A nanobody against an ANTAR domain-containing response regulator

The target is an ANTAR domain-containing response regulator from Massilicoli timonensis.

Target sequence: MSLQERVYSVLVVSASKHFQTVMTELLPASGYEPICFAGGVNQAKRLLAVRTFDFIIINSPLTDATGVHFAIDCCRGQNTVVLLLAGADVHDEVHEKVVAYGVFTLPKPTSRATLHQALRWMSSAREQLRRLEQNTSSIEERMEEIRMINRAKWLLIRELQMSEPEAHRYLEKKAMDHCISKKEAAKHIIKRYA

Starting nanobody, numbered sequentially along the chain: QVQLVESGGGSVQAGGSLRLSCAASGSSISFYDMGWYRQAPGKQRELVAAISIVGRTNYADFVKGRFTISRDNAKNTVYLQMNSLKPEDTAVYYCKAFQRDVDTPRPLKEYWGQGTQVTVSS

Co-folded model of the target and the binder:
Amino acid sequence: MSLQERVYSVLVVSASKHFQTVMTELLPASGYEPICFAGGVNQAKRLLAVRTFDFIIINSPLTDATGVHFAIDCCRGQNTVVLLLAGADVHDEVHEKVVAYGVFTLPKPTSRATLHQALRWMSSAREQLRRLEQNTSSIEERMEEIRMINRAKWLLIRELQMSEPEAHRYLEKKAMDHCISKKEAAKHIIKRYA
Amino acid sequence: QVQLVESGGGSVQAGGSLRLSCAASGSSISFYDMGWYRQAPGKQRELVAAISIVGRTNYADFVKGRFTISRDNAKNTVYLQMNSLKPEDTAVYYCKAFQRDVDTPRPLKEYWGQGTQVTVSS
């Protein structure tokens, strides 16, 4: 899949209106849509209840939380790249807490140029996650095929008194004779004898 | 630490053109917003044009489309193309490199060049 056609969805979590303006300037609509803003964790959670985002950028401190726990939660079970900006006095401690979950961090104060570069790194990370998503879906499809084939063999053993080798050969012959996949042959057997 | 050296100034008749260059050393300008400022004798230094790290430009009202700022990060140089020059444009022109904070509008770092004289005669 081509990287040149990617448009990323972004959730910006910040109590700072200036930071929100900076993000609008660094995230041109040609590459980022939608860009949603939340002032704190409660508002961010309401947005996350109705949709997912490719990037979540958390500019601590927030109006209602520190953001560390929230950043970790955003990485669980989702293919979302998270960036947490934290004051330099606590940044190393924050980094140690979140690095195992794949959360990017930046110490503050920081420049717009540094943040811009971090966004470019996040794009690379998001595309790596996309590759893993595609591989997992392929594995899931293969596992479903195996389950269908095994169910068909079980039905042949039970209903037609076949041995496992006989059921295996029967399924292969049915696929060959009808010019269909073993998965399609298994579907026909399941339909007939289930 | 970035060092800035302006060049391309000089004398020109009204209606003429000049191209100013600002060569940077010590650091890549890709990490900086860049700007041109000018100061006429007895006047306050004023913004002429600025260009951000992402290439967005901003011009003073008096420019009225006559000047164009550009950056070439590979050459570590910023340019000001000045066309349709007027006697009122006579000033010392300064190059500025600056970094802005993400949380506040205050600058984190600023660096200035020594300036180059532009003189526009009638």

All structures and binding effects described here were predicted rather than measured.

With I53W+V102M+T104Y, the first step, predicted association with the target deteriorated. In the binder's CDR2, Ile53 had rested against the target's Arg112, Ala113 and His116; tryptophan kept only Arg112 and reached toward Glu25 and Leu26. In CDR3, Val102 had nestled among the target's Phe19, Thr110, Ser111, Arg112 and Leu115, with a backbone hydrogen bond to Thr110. Methionine moved that bond to Phe19 and lost Ser111, Arg112 and Leu115, while Tyr104 preserved a backbone bond to the target's His18. The larger side chains may have shifted the loops. The starting design remained the current lead.

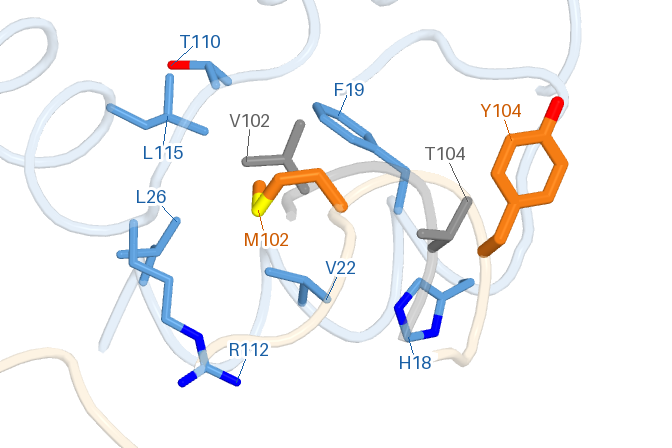
V102M and T104Y near target His18, Phe19 and Thr110, with old side chains gray, new ones orange and target residues blue. The close-ups each come from a single predicted structure, whose polar contacts are dashed; the description keeps to bonds found in a majority of the models.

Our calculations indicated that F31D+T104N+L108F strongly disfavored complex formation. CDR1 position 31 only grazed the target's Ala113 with either side chain, and Phe108 lay against the target's Thr110 and Ser111 as leucine had. Asn104 lost the bond to His18, but the binder's Asp101 gained one to the Thr110 backbone. These modest changes do not explain so large a decline.

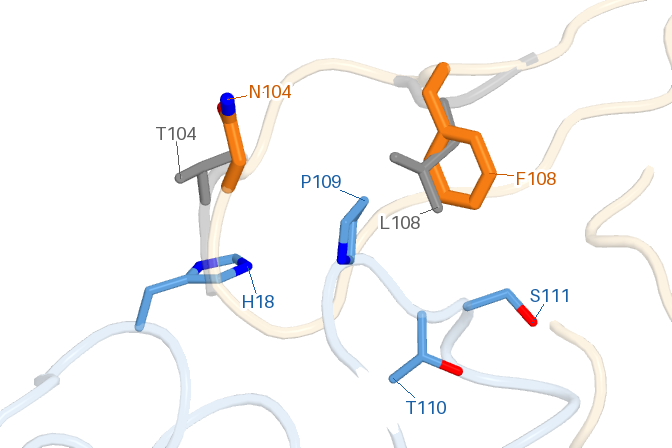
L108F and T104N beside target His18, Thr110 and Ser111.

The modeling suggested that T104S+P105H+L108Y greatly loosened binding relative to the current lead. The variant could not be placed reliably, so its contacts are unknown. The binder's Thr104 and Pro105 had both engaged the target's His18, and position 108 had now carried an aromatic ring in two poor variants, hinting that it preferred an aliphatic chain.

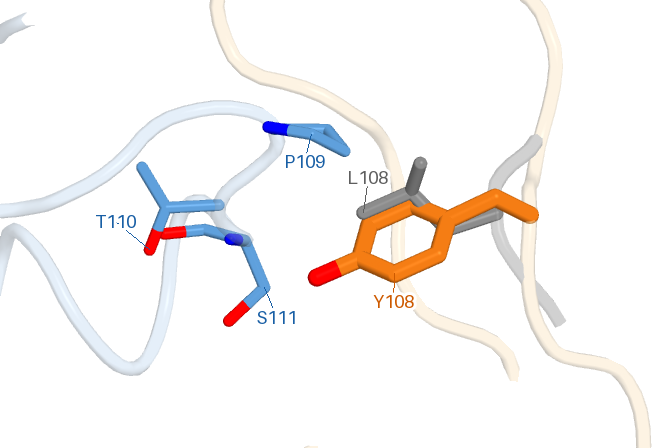
L108Y next to target Pro109, Thr110 and Ser111.

After F31D+V54F+P105E, the modeled interface was about as stable as before. Asp31 met the target's Ala113, and CDR2 position 54 traded the target's His116 for Glu25 and Leu26. Glu105 hydrogen-bonded to His18 and formed a salt bridge with Arg112, but the binder's Arg100 lost its backbone bond to that arginine. Gains and losses may have canceled, and the swaps were not kept.

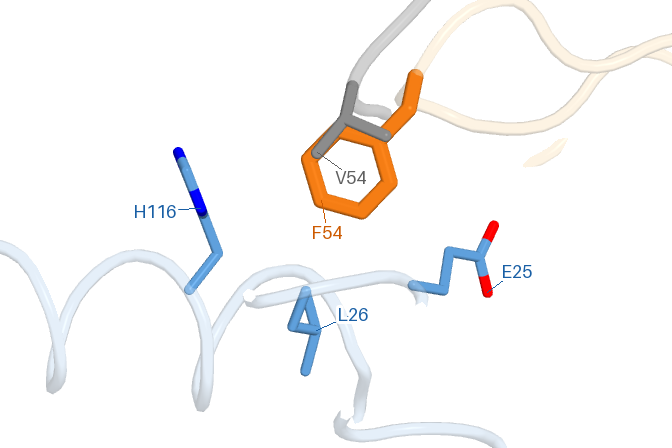
V54F with target Glu25, Leu26 and His116.

With R100I+D103Q+L108N, predicted association deteriorated sharply, and no dependable binding geometry emerged. In CDR3, Asp103 had made a salt bridge with the target's Lys108 and a hydrogen bond to its Asn59. Glutamine can hydrogen-bond but cannot supply the charge. That was a plausible cost, though the step also removed the binder's Arg100 from beside Arg112 and made its hydrophobic Leu108 polar.

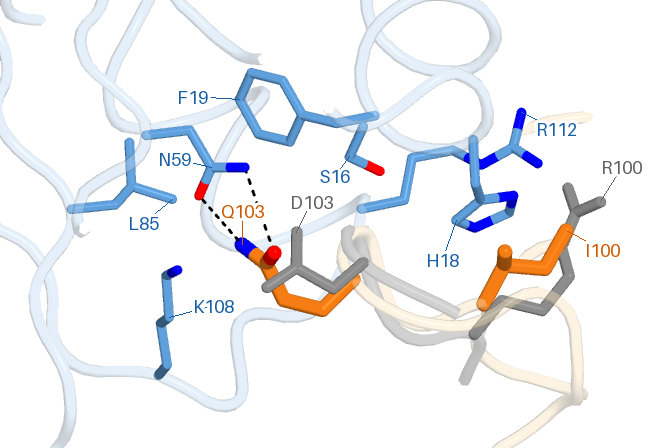
D103Q and R100I near target Asn59, Lys108 and Arg112.

Calculations indicated that I53V+R100E+D101T was roughly neutral toward complex formation. Val53 kept isoleucine's contacts, and position 101 remained marginal to the interface. Glu100 removed a positive charge from beside the target's Arg112, which formed a salt bridge with the binder's Asp33. However, the backbone bonds from binder positions 100 and 104 were lost, perhaps offsetting that relief. The current lead stood.

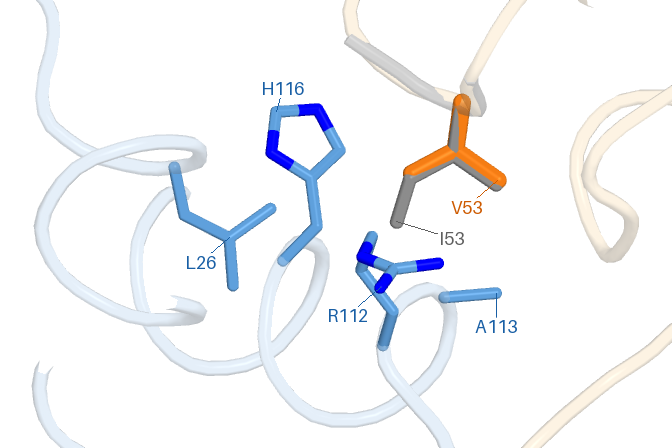
I53V beside target Arg112, Ala113 and His116, with the old binder laid onto the new pose.

The models suggested that R56Y+V102F+D103W loosened binding considerably, leaving the nanobody's position uncertain. Arg56 in CDR2 had only brushed the target's Glu25, so the CDR3 swaps were the likelier cause. Phenylalanine may have been too large for the valine's niche, and tryptophan could not replace the charge pairing with the target's Lys108.

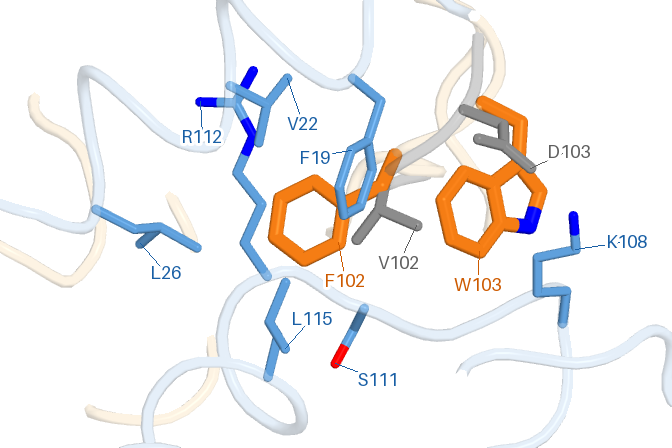
V102F and D103W among target Phe19, Lys108 and Leu115.

The interface after F31I+D103H+T104L was predicted to be far less stable, with no trustworthy arrangement to inspect. The binder's Phe31 had contributed little contact, and Thr104 had bonded through its backbone, which leucine could also do. Suspicion therefore fell on losing Asp103, since a mostly neutral histidine is a poor partner for lysine.

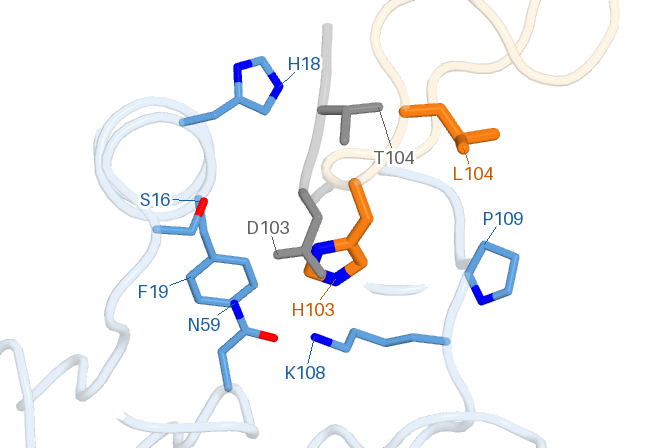
D103H and T104L near target His18, Asn59 and Lys108, with the variant laid onto the earlier design's pose.

With F31V+V102P+P105E, computed association fell steeply and the binder found no well-defined placement. Glu105 had already appeared in a neutral variant, which pointed toward Pro102. Proline has no amide hydrogen and restricts the main chain, so it could have disrupted the backbone pairing with the target's Thr110.

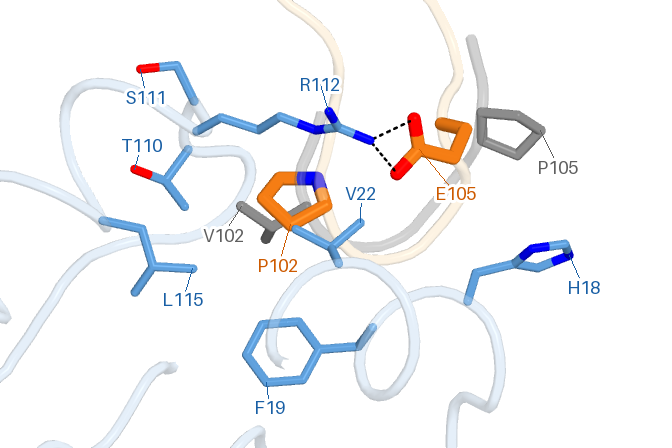
V102P and P105E with target His18, Phe19 and Thr110.

Our calculations found R56S+P105Q+L108M approximately neutral toward complex formation. Ser56 stayed peripheral, Gln105 lay against the target's His18 as proline had, and Met108 covered the target's Pro109 as well as Thr110 and Ser111. Flexible, nonpolar methionine seemed a reasonable stand-in for leucine. As with I53V+R100E+D101T, the binder's Asp33 paired with Arg112 while positions 100 and 104 lost their backbone bonds. Nothing was carried forward.

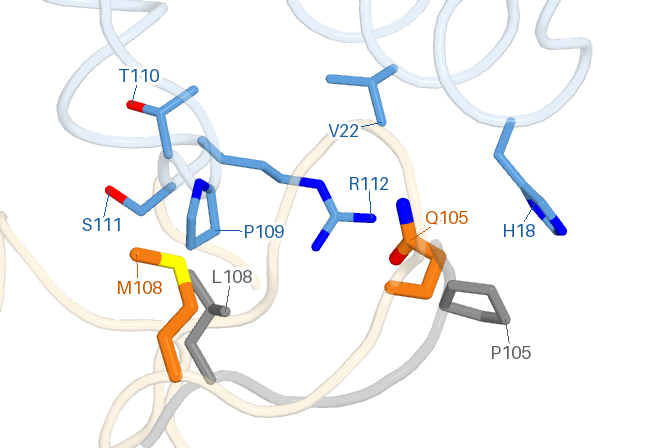
L108M and P105Q beside target His18, Pro109, Thr110 and Ser111.

The modeled complex suggested that I53Y+R100E+T104L tightened binding, and this variant became the current lead. Tyr53 retained isoleucine's contacts with the target's Arg112, Ala113 and His116 and added hydrogen bonds to His116 and the Arg112 backbone. Glu100 removed the like-charge pairing with Arg112, although it made little contact itself. Leu104 lost its bond to the target's His18, but the binder's Asp101 gained one, and its Val102 and Leu108 extended to Val22 and Pro109, respectively. Tyrosine's combination of ring and hydroxyl is an attractive explanation, but no variant isolated it.

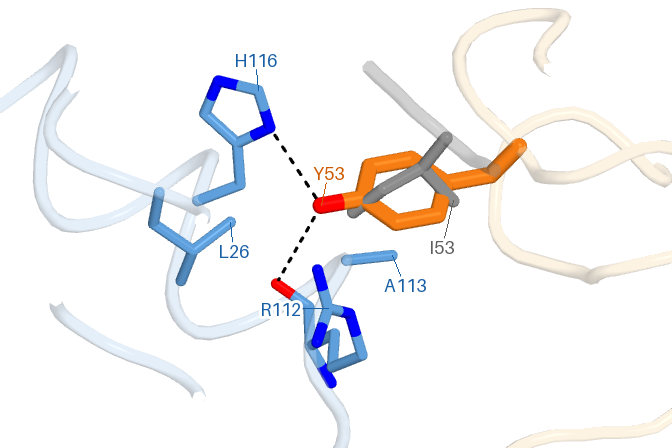
I53Y against target Arg112, Ala113 and His116.

After Y53T+Q99H+V102H, the predicted interface was much less stable than the current lead's, and its geometry was unresolved. Threonine was probably too short to reproduce the tyrosine's hydrogen bonds. In CDR3, histidines replaced both Gln99, which had touched the target's Ser111, and Val102, whose largely hydrophobic surroundings would be expected to disfavor a polar ring.

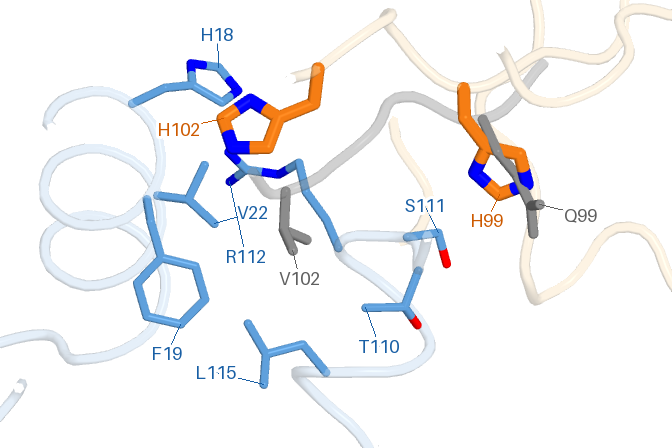
V102H and Q99H near target Phe19, Ser111 and Leu115, with the variant laid onto the earlier design's pose.

With F31H+D101S+L108R, modeled association deteriorated badly, and no credible complex was obtained. In the current lead, Phe31 lay against the target's Ala113, Thr114 and Gln117, so there was now more to lose in CDR1. Serine could in principle have kept Asp101's backbone bond to His18. Arginine, however, put a charge where leucine had covered the target's Pro109 to Ser111, a stretch flanked by basic residues.

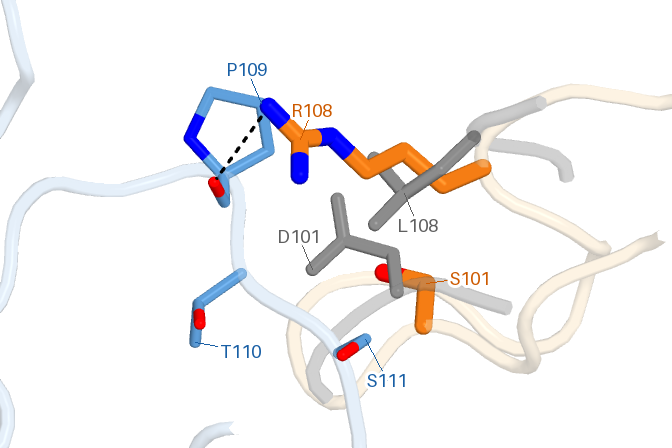
L108R and D101S by target Pro109, Thr110 and Ser111.

Calculations indicated that Y53D+V102W+L108F heavily disfavored complex formation, again without a reliable placement. Aspartate gave up the ring that had lain against the target's Arg112 and His116, tryptophan probably overfilled the space around binder position 102, and Phe108 repeated a swap from an earlier poor variant. Any of these could have contributed.

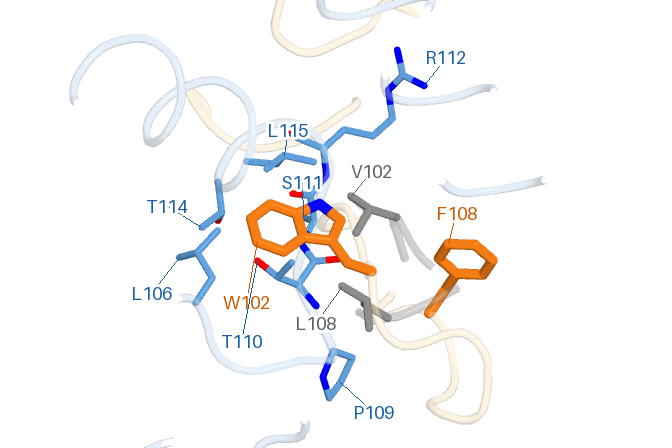
V102W and L108F along target Pro109 to Leu115, with the variant laid onto the earlier design's pose.

The model suggested that S28N+V54E+P107K tightened binding relative to the current lead, and all three swaps were kept. Val54 had only skimmed the target's His116, whereas glutamate settled against it, perhaps helped by the polar character of the imidazole. Neither position 28 in CDR1 nor position 107 in CDR3 contacted the target consistently, before or after. They might have influenced loop shape, so the gain could not be assigned to Glu54 alone.

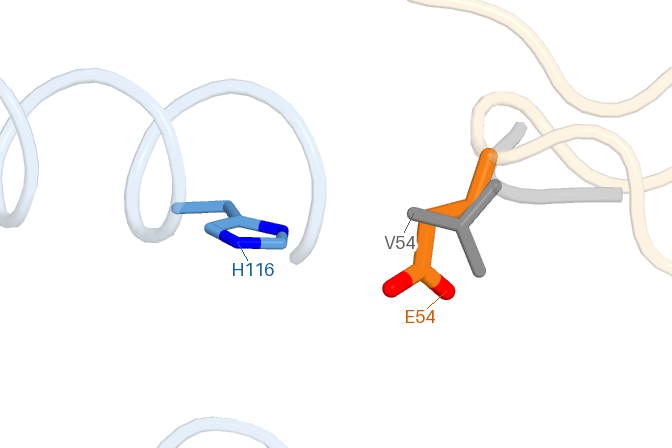
V54E beside target His116.

The interface after V102G+D103R+L104G was computed to be far less stable, and the binder could not be positioned with confidence. In the current lead, Asp103 bonded to the target's Ser16, Asn59 and Lys108; arginine would have faced that lysine with a like charge. The glycines removed Val102's hydrophobic side chain and probably loosened the loop where Leu104 had regained the backbone bond to His18.

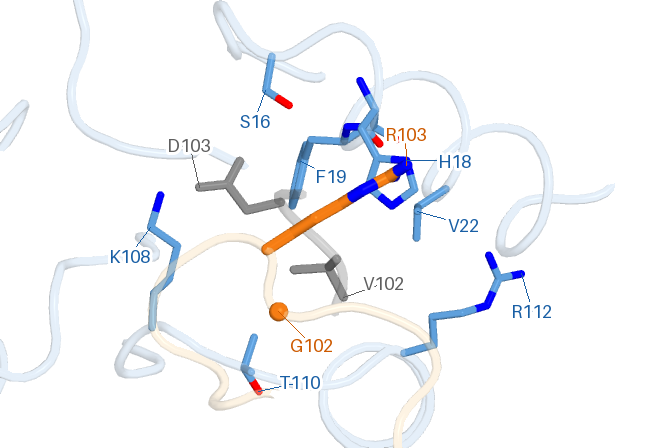
D103R and V102G near target Ser16, Phe19 and Lys108, with the variant laid onto the earlier design's pose.

The best design overall carried S28N+I53Y+V54E+R100E+T104L+P107K. It was predicted to bind far better than the start, with a confidently modeled interface.

Final sequence: QVQLVESGGGSVQAGGSLRLSCAASGSNISFYDMGWYRQAPGKQRELVAAISYEGRTNYADFVKGRFTISRDNAKNTVYLQMNSLKPEDTAVYYCKAFQEDVDLPRKLKEYWGQGTQVTVSS

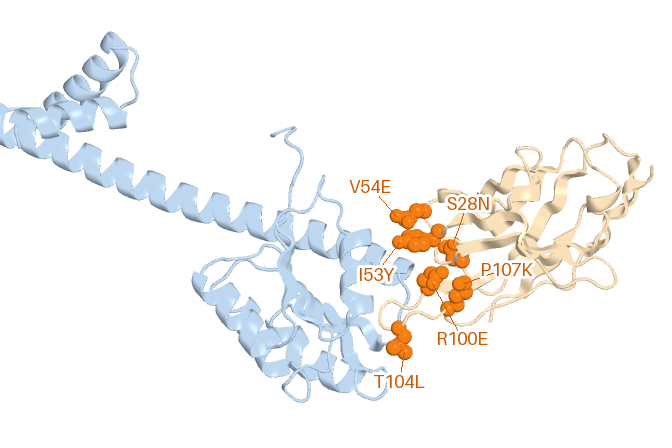
The whole final complex, with the target pale blue, the binder pale orange and side chains that differ from the start as orange spheres.

The predictions favored a binder anchored by CDR3. Position 102 suited a compact hydrophobic valine, fitting among the target's Phe19, Val22 and Leu115 and pairing its backbone with Thr110. Position 103 suited aspartate, serving the target's Lys108, Asn59 and Ser16. Every variant that changed either fared worse, although always alongside other swaps. Around this core, binder residues 101 and 104 held His18 through their backbones, Pro105 lay against it, and an aliphatic residue at 108, leucine or possibly methionine, covered Pro109 and Thr110.

Along the target's helix from Arg112 to Gln117, the predictions favored tyrosine at binder position 53, hydrogen-bonded to His116, with Glu54 beside it and Phe31 against Ala113, Thr114 and Gln117. Glu100 avoided a like charge next to Arg112 and, in the final model, restored the backbone bond to it. The predictions argued against larger side chains, proline or glycine at binder position 102, losing the acid at 103, and aromatic, polar or positively charged residues at 108.